The target is a DUF2577 domain-containing protein from an unclassified Sporosarcina.

Target sequence: MLDIIKRNALKGVNASGPVELIGAVVTQAPPDLAIQLKNDSKLPIPKEIIIVAEHLTRHERKVQIKSSDIKGFTMSADNHVHGYEAIDMTEAEVTFLDELKAGDEVLVTALQGGQTYYIADRVVRYE

Starting nanobody, numbered sequentially along the chain: QVQLVESGGGLVQAGGSLRLSCAASGSISSINTMGWYRQAPGKERELVAAIWVITGVTYYADSVKGRFTISRDNAKNTVYLQMNSLKPEDTAVYYCAASEVFKRVLYWGQGTQVTVSS

Predicted starting complex, target first:
């Protein structure tokens, strides 16, 4: 009974085409990004078939910044300095600089039957 | 359930050329990548070149870039390695390999000897 149920569940999962993730290591940093899968082939994957989650790239975002907990003073001008107790920037731009670098460990999935690879996230191991 | 048959190896003088062939048969619909590895006496097997079989994207080891070309005839399920400007350091047994997405087990051919004399 249990073996029959297990076999039927496996058939259902395989028919749906489940997404598999595999570990990889970044071997070359952007712009000539390359990764190597952690499998027996140790196959290097070149940038032409890699898609990277944008948060792993150098990129920009427009933001609003409001805080009542930030205090400071303006720069001196004509012997005057003014205090401020809040920041309210209605449109600011943030540049994210922490892109992939050689040696990073990443989680990867394959698309299009292994013809394109997607880097989902950078991972760490606490030792 | 995938069978790989290599051919085209032999003895050649330095500076010469050889073309290796690898014919794939059996349950080949799940194969996403094919390639060539080589193993010289006393050394570990190393990847030489690979091709992603649908897109045609290629990879080459630094030691063979500009001299070797991997290609595939999709109609014949055959992968070729054109080896030009051969050097004695290229002497090795050359193995065809094929892989499925995320499988740990590669399918291997029997190997073909390439010997480059100085």
């Amino acid at each position: 009974m249990l073996d029959i149920i297990k076999r039927n569940a496996l058939k259902g999962v395989n028919a749906s085409g489940p997404v598999e993730l595999i570990g990889a290591v970044v071997t070359q940093a952007p712009p000539d990004l390359a990764i190597q899968l952690k499998n027996d082939s140790k196959l290097p994957i070149p940038k032409e078939i890699i898609i990277v989650a944008e948060h792993l790239t150098r990129h920009e975002r427009k933001v609003q910044i409001k805080s009542s907990d930030i205090k400071g003073f303006t720069m001196s001008a004509d012997n005057h300095v003014h205090g401020y107790e809040a920041i309210d920037m209605t449109e600011a731009e943030v540049t994210f600089l922490d892109e992939l670098k050689a040696g990073d460990e990443v989680l990867v999935t394959a698309l299009q039957g292994g013809q394109t690879y997607y880097i989902a996230d950078r991972v760490v191991r606490y030792e | 359930q995938v069978q790989l048959v290599e051919s085209g190896g032999g003895l050649v003088q330095a500076g010469g050329s050889l073309r290796l062939s690898c014919a794939a048969s059996g349950s080949i619909s799940s194969i996403n990548t094919m390639g060539w590895y080589r193993q010289a006496p006393g050394k570990e097997r190393e990847l030489v070149a690979a091709i992603w079989v649908i897109t045609g994207v290629t990879y080459y080891a630094d030691s063979v870039k500009g001299r070797f070309t991997i290609s595939r005839d999709n109609a014949k399920n055959t992968v070729y390695l054109q080896m030009n400007s051969l050097k004695p350091e290229d002497t090795a047994v050359y193995y065809c390999a094929a892989s499925e997405v995320f499988k740990r087990v590669l399918y291997w051919g029997q190997g073909t000897q390439v010997t480059v004399s100085s």

All structures and effects on binding here are computed from predicted interfaces, not measured.

## Step 1: Positions 50, 52, 54 and 106

Take the starting nanobody as the reference and change alanine 50 to lysine, tryptophan 52 to serine, isoleucine 54 to valine and leucine 106 to lysine. Ala50 grazes target Leu43, Ile54 meets Gln115, Leu106 meets Ser41, and Trp52 in CDR2 lies against Leu43, Ile45, Pro46, Ile49, Gln115 and Tyr117. Does the grip weaken or strengthen?

It is predicted to weaken greatly, and no reliable pose emerges. Losing the large ring is a plausible cause, but the substitutions cannot be separated here.

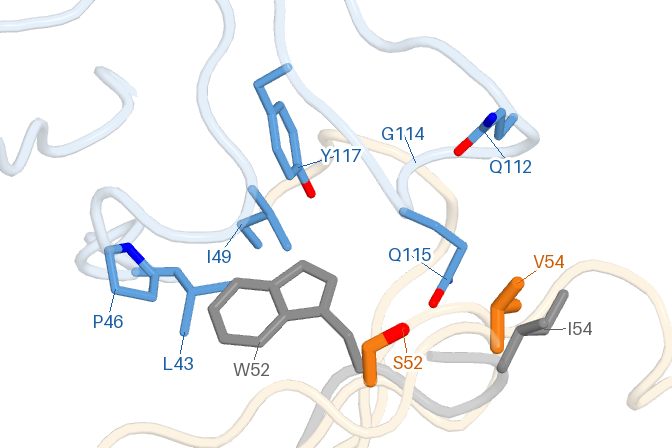
Tryptophan 52 to serine and isoleucine 54 to valine, overlaid on the earlier pose near Leu43, Ile49 and Gln115, with old side chains gray, new ones orange and target residues blue. These views use one predicted model apiece and draw its polar contacts as dashes; some don't hold up in repeat predictions, and the text doesn't count them.

## Step 2: Position 52

Besides covering that largely hydrophobic patch, binder Trp52 hydrogen-bonds to target Tyr117 and the Gly114 backbone. What follows for target engagement from tryptophan 52 to threonine alone?

Much weaker engagement is predicted, again without a dependable pose. Threonine is probably too small to span the patch, which suggests that Trp52 is an anchor.

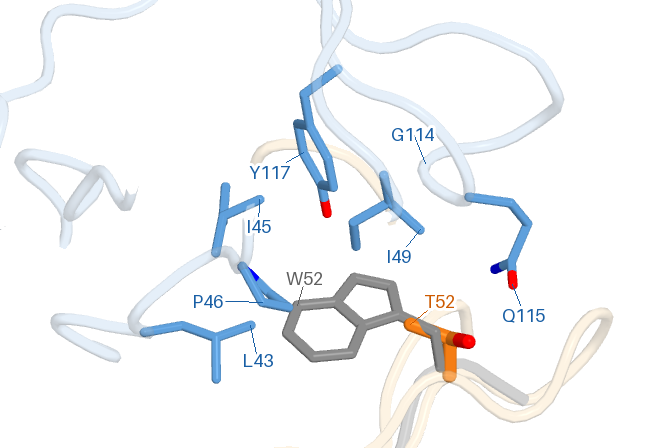
Tryptophan 52 to threonine, overlaid on the earlier pose near target Leu43, Ile45, Pro46 and Tyr117.

## Step 3: Position 55

Thr55 in CDR2 rests against target Gln115, hydrogen-bonding through both backbone and side chain. If the reference acquires threonine 55 to leucine, which way does binding move?

Upward, the prediction says, and this variant becomes the reference. Leu55 gives up the side-chain bond but keeps the backbone bond and the packing. Covering Gln115 with a larger nonpolar group may be worth more than a polar bond that water could also supply.

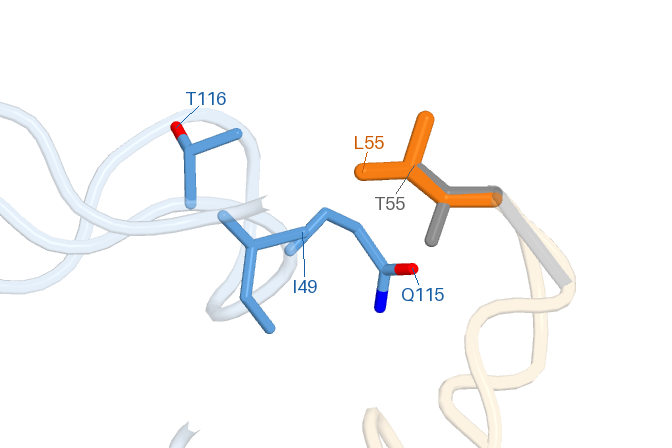
Threonine 55 to leucine, with target Ile49, Gln115 and Thr116.

## Step 4: Positions 52, 54, 55 and 106

Binder Trp52 covers the target's hydrophobic patch, Ile54 and Leu55 hold Gln115, and Leu106 touches Ser41. Is there any binding penalty from combining tryptophan 52 to phenylalanine, isoleucine 54 to asparagine, leucine 55 to glycine and leucine 106 to asparagine?

Yes, a large predicted penalty, and the model finds no convincing placement. Every substitution removes nonpolar surface, so their effects may add up. Whether phenylalanine alone could replace Trp52 remains open.

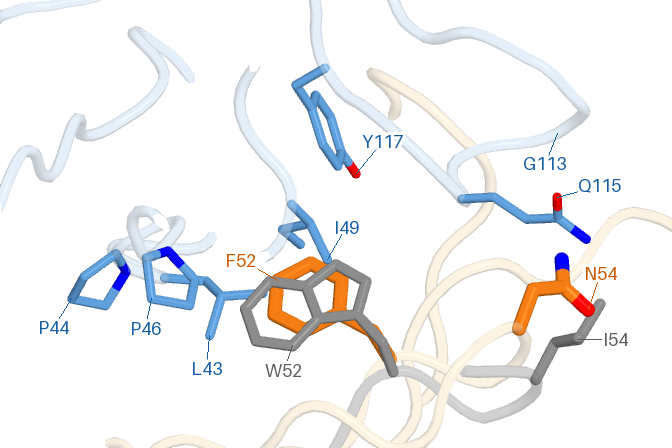
Tryptophan 52 to phenylalanine and isoleucine 54 to asparagine, near target Leu43, Ile49, Gln115 and Tyr117.

## Step 5: Position 101

Val101 in CDR3 only brushes target Ala110 and Gly114. What is the verdict on valine 101 to serine?

It is predicted to be detrimental, and the pose becomes uncertain. Such light contacts hardly explain the loss; valine may help shape this version of the loop.

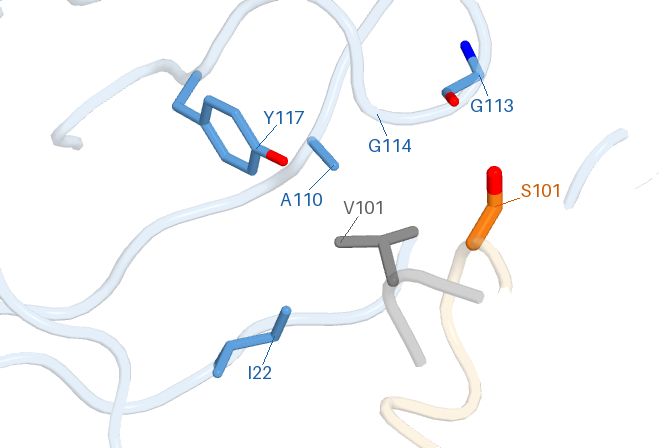
Valine 101 to serine, overlaid on the earlier pose near target Ala110, Gly113 and Gly114.

## Step 6: Position 57

Val57 in CDR2 touches target Ile49. True or false: the valine 57 to tryptophan variant binds less tightly than the reference?

False: it is predicted to bind more tightly and becomes the reference. Trp57 reaches target Pro46 and Glu48 as well as Ile49, and this broader coverage probably explains the gain. Elsewhere, binder Trp52 loses Ile45 and Pro46, while Tyr37, Tyr59 and Leu106 gain packing against target Ser41, Leu43 and Asp40, respectively.

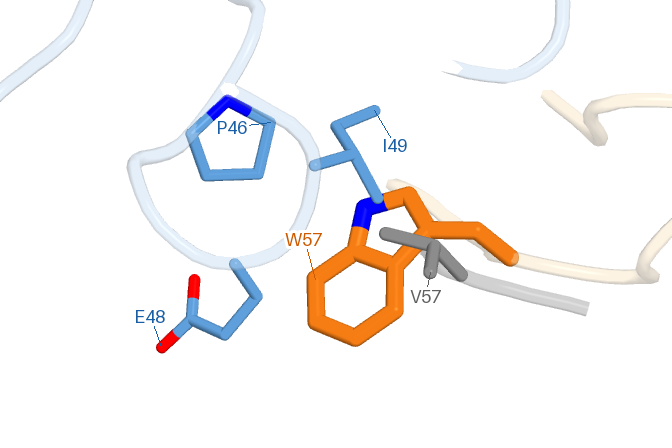
Valine 57 to tryptophan, with target Pro46, Glu48 and Ile49.

## Step 7: Position 102

Phe102 in CDR3 lies against target Glu20, Ile22 and Ala110. Does phenylalanine 102 to alanine loosen or tighten the grip?

It loosens the predicted grip. Ala102 only skims Glu20, so a methyl group seems unable to replace the ring's packing in this pose.

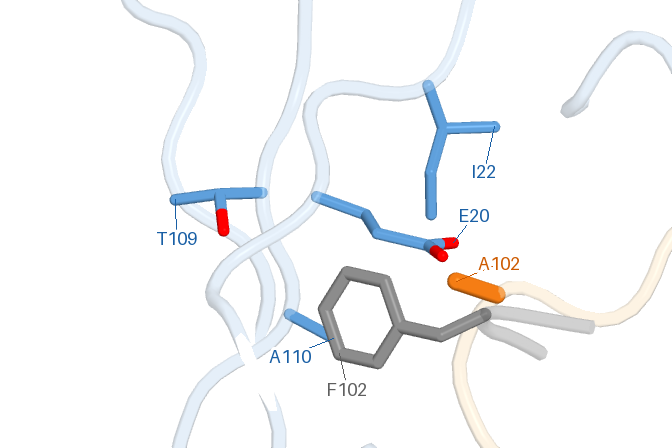
Phenylalanine 102 to alanine, with target Glu20, Ile22 and Ala110.

## Step 8: Position 103

Lys103 in CDR3 makes no lasting contact with the target. What does lysine 103 to leucine do to engagement?

Predicted engagement falls sharply, and no trustworthy pose remains. Lost contacts cannot explain this. Perhaps the loop, with its present neighboring residues, cannot place a hydrophobic side chain here without disturbing the fit.

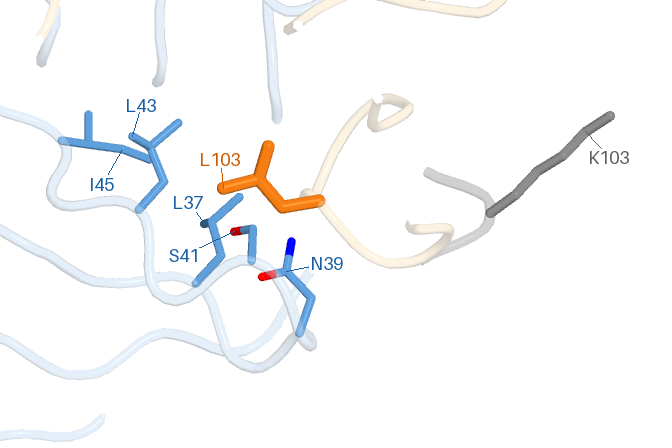
Lysine 103 to leucine, overlaid on the earlier pose near target Leu37, Asn39 and Ile45.

## Step 9: Position 102 again

Binder Phe102 still covers target Glu20, Ile22 and Ala110. Suppose the reference takes phenylalanine 102 to threonine: where does binding go?

Far downward, according to the prediction. Thr102 retains just a faint touch on Glu20, and binder Tyr59 loses target Leu43. As with alanine, a small side chain apparently leaves this surface uncovered, and a hydroxyl may suit it even less.

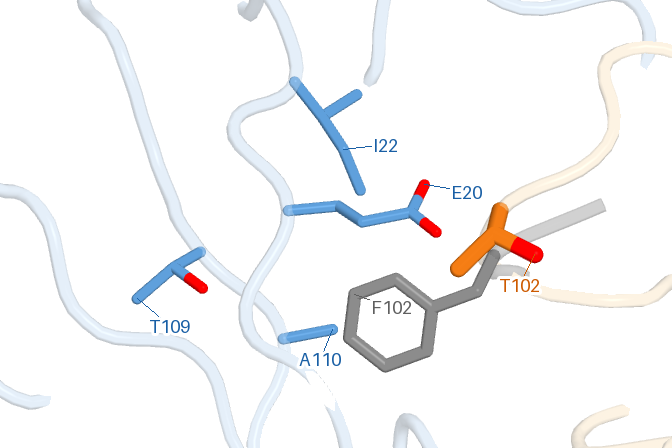
Phenylalanine 102 to threonine, with target Glu20, Ile22 and Ala110.

## Step 10: Position 33

Thr33 in CDR1 sits against target Leu43. Does threonine 33 to valine carry a binding penalty?

Yes, a penalty is predicted. Val33 still meets Leu43, but binder Asn32 shifts its hydrogen bond from the Gly114 backbone to Gly113, and binder Tyr37 and Tyr59 lose packing, although Arg104 gains target Asn39. Since valine matches threonine's shape, the hydroxyl may help keep the surrounding residues aligned.

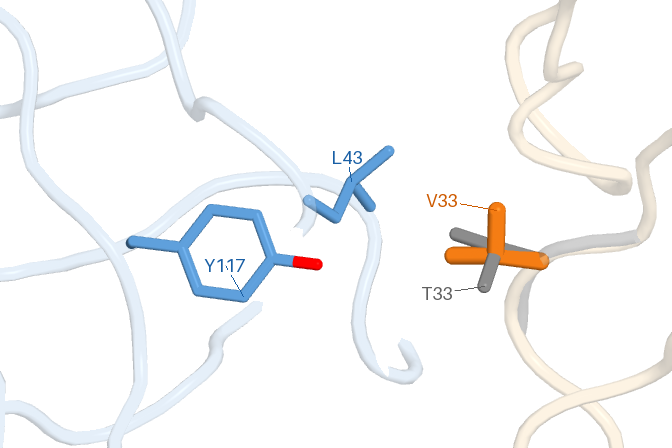
Threonine 33 to valine, with target Leu43 and Tyr117.

## Step 11: Positions 53, 57, 102 and 106

Binder Val53 grazes target Gln115, Trp57 covers Pro46, Glu48 and Ile49, Phe102 covers the Ile22 patch, and Leu106 meets Asp40 and Ser41. What is the verdict on valine 53 to asparagine, tryptophan 57 to phenylalanine, phenylalanine 102 to threonine and leucine 106 to aspartate together?

They are strongly detrimental in the prediction. Asn53 gains hydrogen bonding to Gln115, Asp106 gains it to Ser41, and Phe57 keeps tryptophan's partners, but Thr102 hardly reaches the target. That substitution does badly alone, and the new polar bonds apparently fail to compensate.

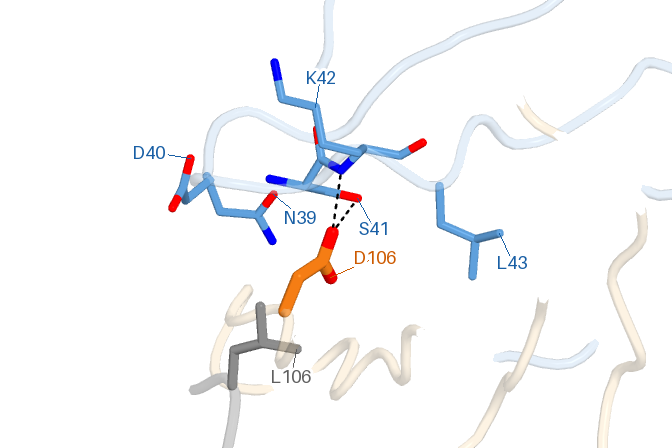
Leucine 106 to aspartate, with target Asp40, Ser41 and Lys42.

## Step 12: Position 106

Leu106 in CDR3 rests on target Asp40 and Ser41. True or false: leucine 106 to methionine makes binding less tight?

True, as modelled. Met106 keeps the same partners, but the binder's framework Tyr37 loses its packing against Ser41. Branched leucine may support this corner better than flexible methionine does.

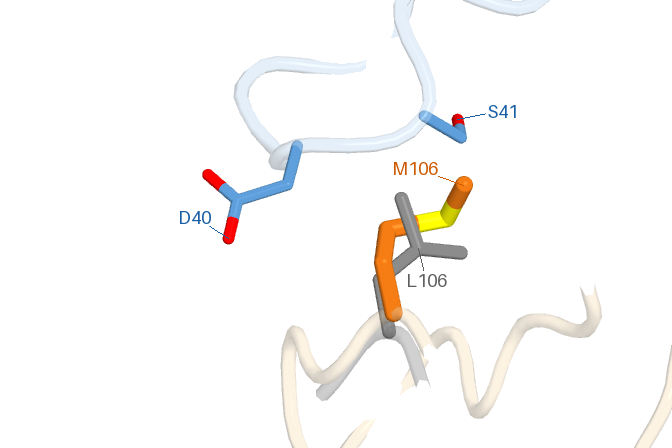
Leucine 106 to methionine, with target Asp40 and Ser41.

## Step 13: Positions 32, 55, 57 and 106

Asn32 in CDR1 hydrogen-bonds to target Gly114, Gln115 and Tyr117. Binder Leu55 holds Gln115, Trp57 covers Pro46, Glu48 and Ile49, and Leu106 meets Asp40 and Ser41. Do asparagine 32 to aspartate, leucine 55 to threonine, tryptophan 57 to valine and leucine 106 to lysine together weaken or strengthen the grip?

They weaken the predicted grip considerably. Asp32 keeps only its backbone bond to Gln115, Thr55 stays on Gln115, Val57 loses Pro46, and Lys106 has no stable partner. Undoing earlier gains probably contributes, as may aspartate's inability to donate a side-chain hydrogen bond.

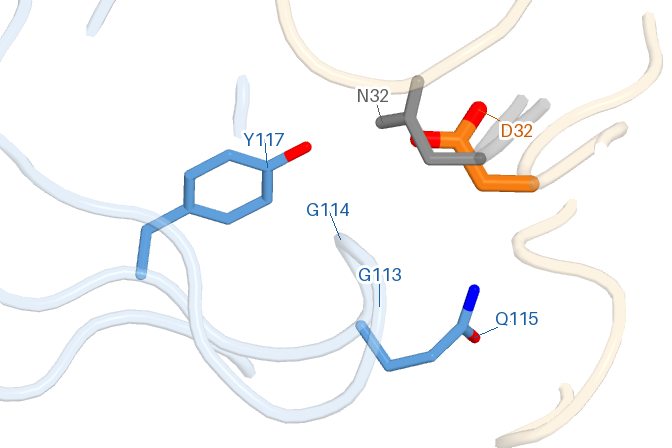
Asparagine 32 to aspartate, with target Gly113, Gly114, Gln115 and Tyr117.

## Step 14: Positions 32, 57, 102 and 103

Binder Asn32 bonds to target Gly114, Gln115 and Tyr117, Trp57 covers Pro46, Glu48 and Ile49, Phe102 covers the Ile22 patch, and Lys103 has no steady partner. How does engagement respond to asparagine 32 to serine, tryptophan 57 to valine, phenylalanine 102 to threonine and lysine 103 to leucine together?

Stronger engagement is predicted, and the reference takes all these substitutions. The pose shifts: Leu103 now nestles against target Leu37, Ile45 and Tyr117, while the Thr102 backbone bonds to Asn39. Ser32 bonds to the Gly113 backbone, Val57 keeps Glu48 and Ile49, and binder Trp52 regains Ile45 and Pro46 but loses its bond to Tyr117.

Thr102 and Leu103 each do badly alone, so context matters. Removing the phenylalanine may free CDR3 to put leucine on a different hydrophobic patch, although no single substitution can be credited.

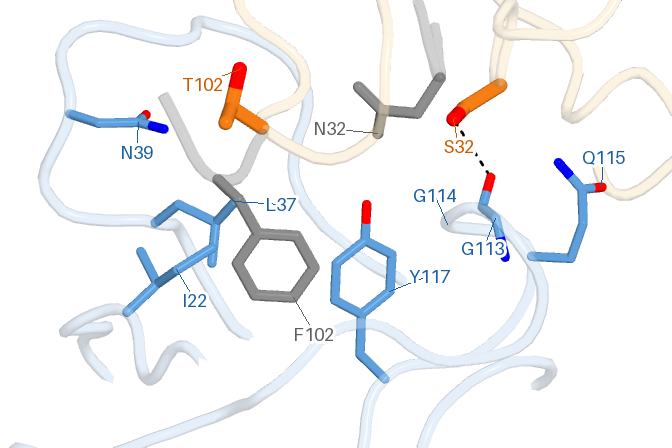
Asparagine 32 to serine and phenylalanine 102 to threonine, near target Ile22, Asn39, Gly113 and Gln115.

## Step 15: Position 101 again

Binder Val101 now contacts target Ala110, Gly113 and Gly114, and its backbone bonds to Tyr117. If this reference acquires valine 101 to serine, which way does binding move?

Predicted binding stays about flat, and Val101 is retained. Ser101 loses the packing but keeps the backbone bond. Unlike in step 5, that bond and nearby Leu103 may secure the loop without valine's help.

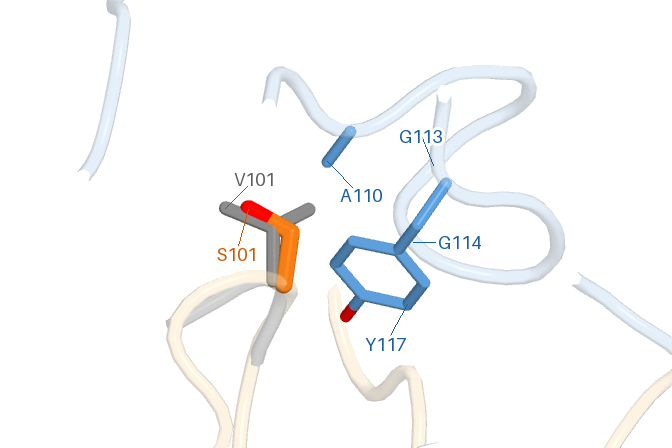
Valine 101 to serine, with target Ala110, Gly113, Gly114 and Tyr117.

## Step 16: Positions 33, 101, 102 and 104

Binder Thr33 touches target Leu43, the Val101 and Thr102 backbones bond to Tyr117 and Asn39, respectively, and Arg104 lies along Asn39 and Ser41. Is there a penalty for combining threonine 33 to serine, valine 101 to serine, threonine 102 to leucine and arginine 104 to tyrosine?

Yes, a heavy one is predicted. The pose shifts and those backbone bonds disappear. Ser33 scarcely reaches target Leu43, Ser101 touches Gly113, Leu102 moves to Pro18, and Tyr104 skims Glu20. Ser101 is tolerated alone, so the other substitutions, or the combination, probably unseat CDR3.

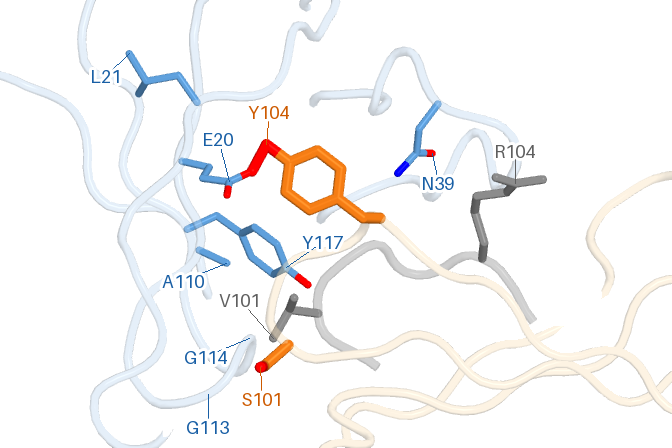
Valine 101 to serine and arginine 104 to tyrosine, near target Glu20, Asn39, Gly113 and Tyr117.

## Step 17: Position 54

Ile54 in CDR2 leans on target Gln115 and bonds to it through the backbone. What is the verdict on isoleucine 54 to leucine?

It is predicted to be neutral, so Ile54 stays. Leu54 preserves both interactions, suggesting that the exact branching matters little here.

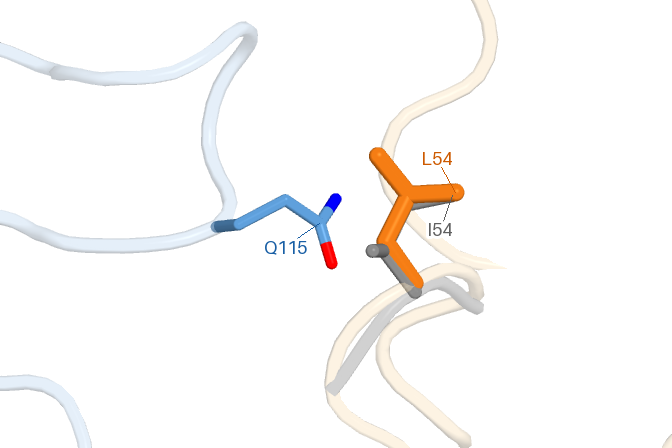
Isoleucine 54 to leucine, with target Gln115.

## What this target wants

The best design comes from step 14 and is predicted to bind far better than the start, with a confidently modelled interface. It carries asparagine 32 to serine, threonine 55 to leucine, phenylalanine 102 to threonine and lysine 103 to leucine.

Final nanobody: QVQLVESGGGLVQAGGSLRLSCAASGSISSISTMGWYRQAPGKERELVAAIWVILGVTYYADSVKGRFTISRDNAKNTVYLQMNSLKPEDTAVYYCAASEVTLRVLYWGQGTQVTVSS

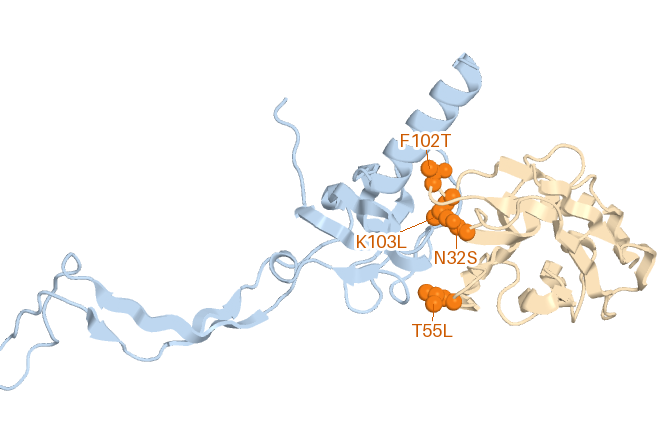
The final complex, with the target pale blue, the binder pale orange and side chains that differ from the start as orange spheres.

The predictions favor a large aromatic anchor, binder Trp52, over target Leu43, Ile45, Pro46 and Ile49. Around target Gln115, they favor backbone hydrogen bonds from binder positions 32, 54 and 55, with leucine or isoleucine at 54 and leucine at 55. Threonine suits binder position 33, beside Leu43. Tryptophan at 57 helps in the earlier pose, but the best design manages with valine.

CDR3 needs a hydrophobic foothold: either Phe102 on the target's Ile22 patch or, in the best design, Leu103 on Leu37, Ile45 and Tyr117, accompanied by binder Ser32, Val57 and Thr102. In that arrangement, position 101 accepts valine or serine, and Arg104 lies along target Asn39 and Ser41.

The predictions discourage shrinking Trp52, replacing Leu106 with methionine, trading packing for extra polar bonds, and introducing Thr102 or Leu103 alone.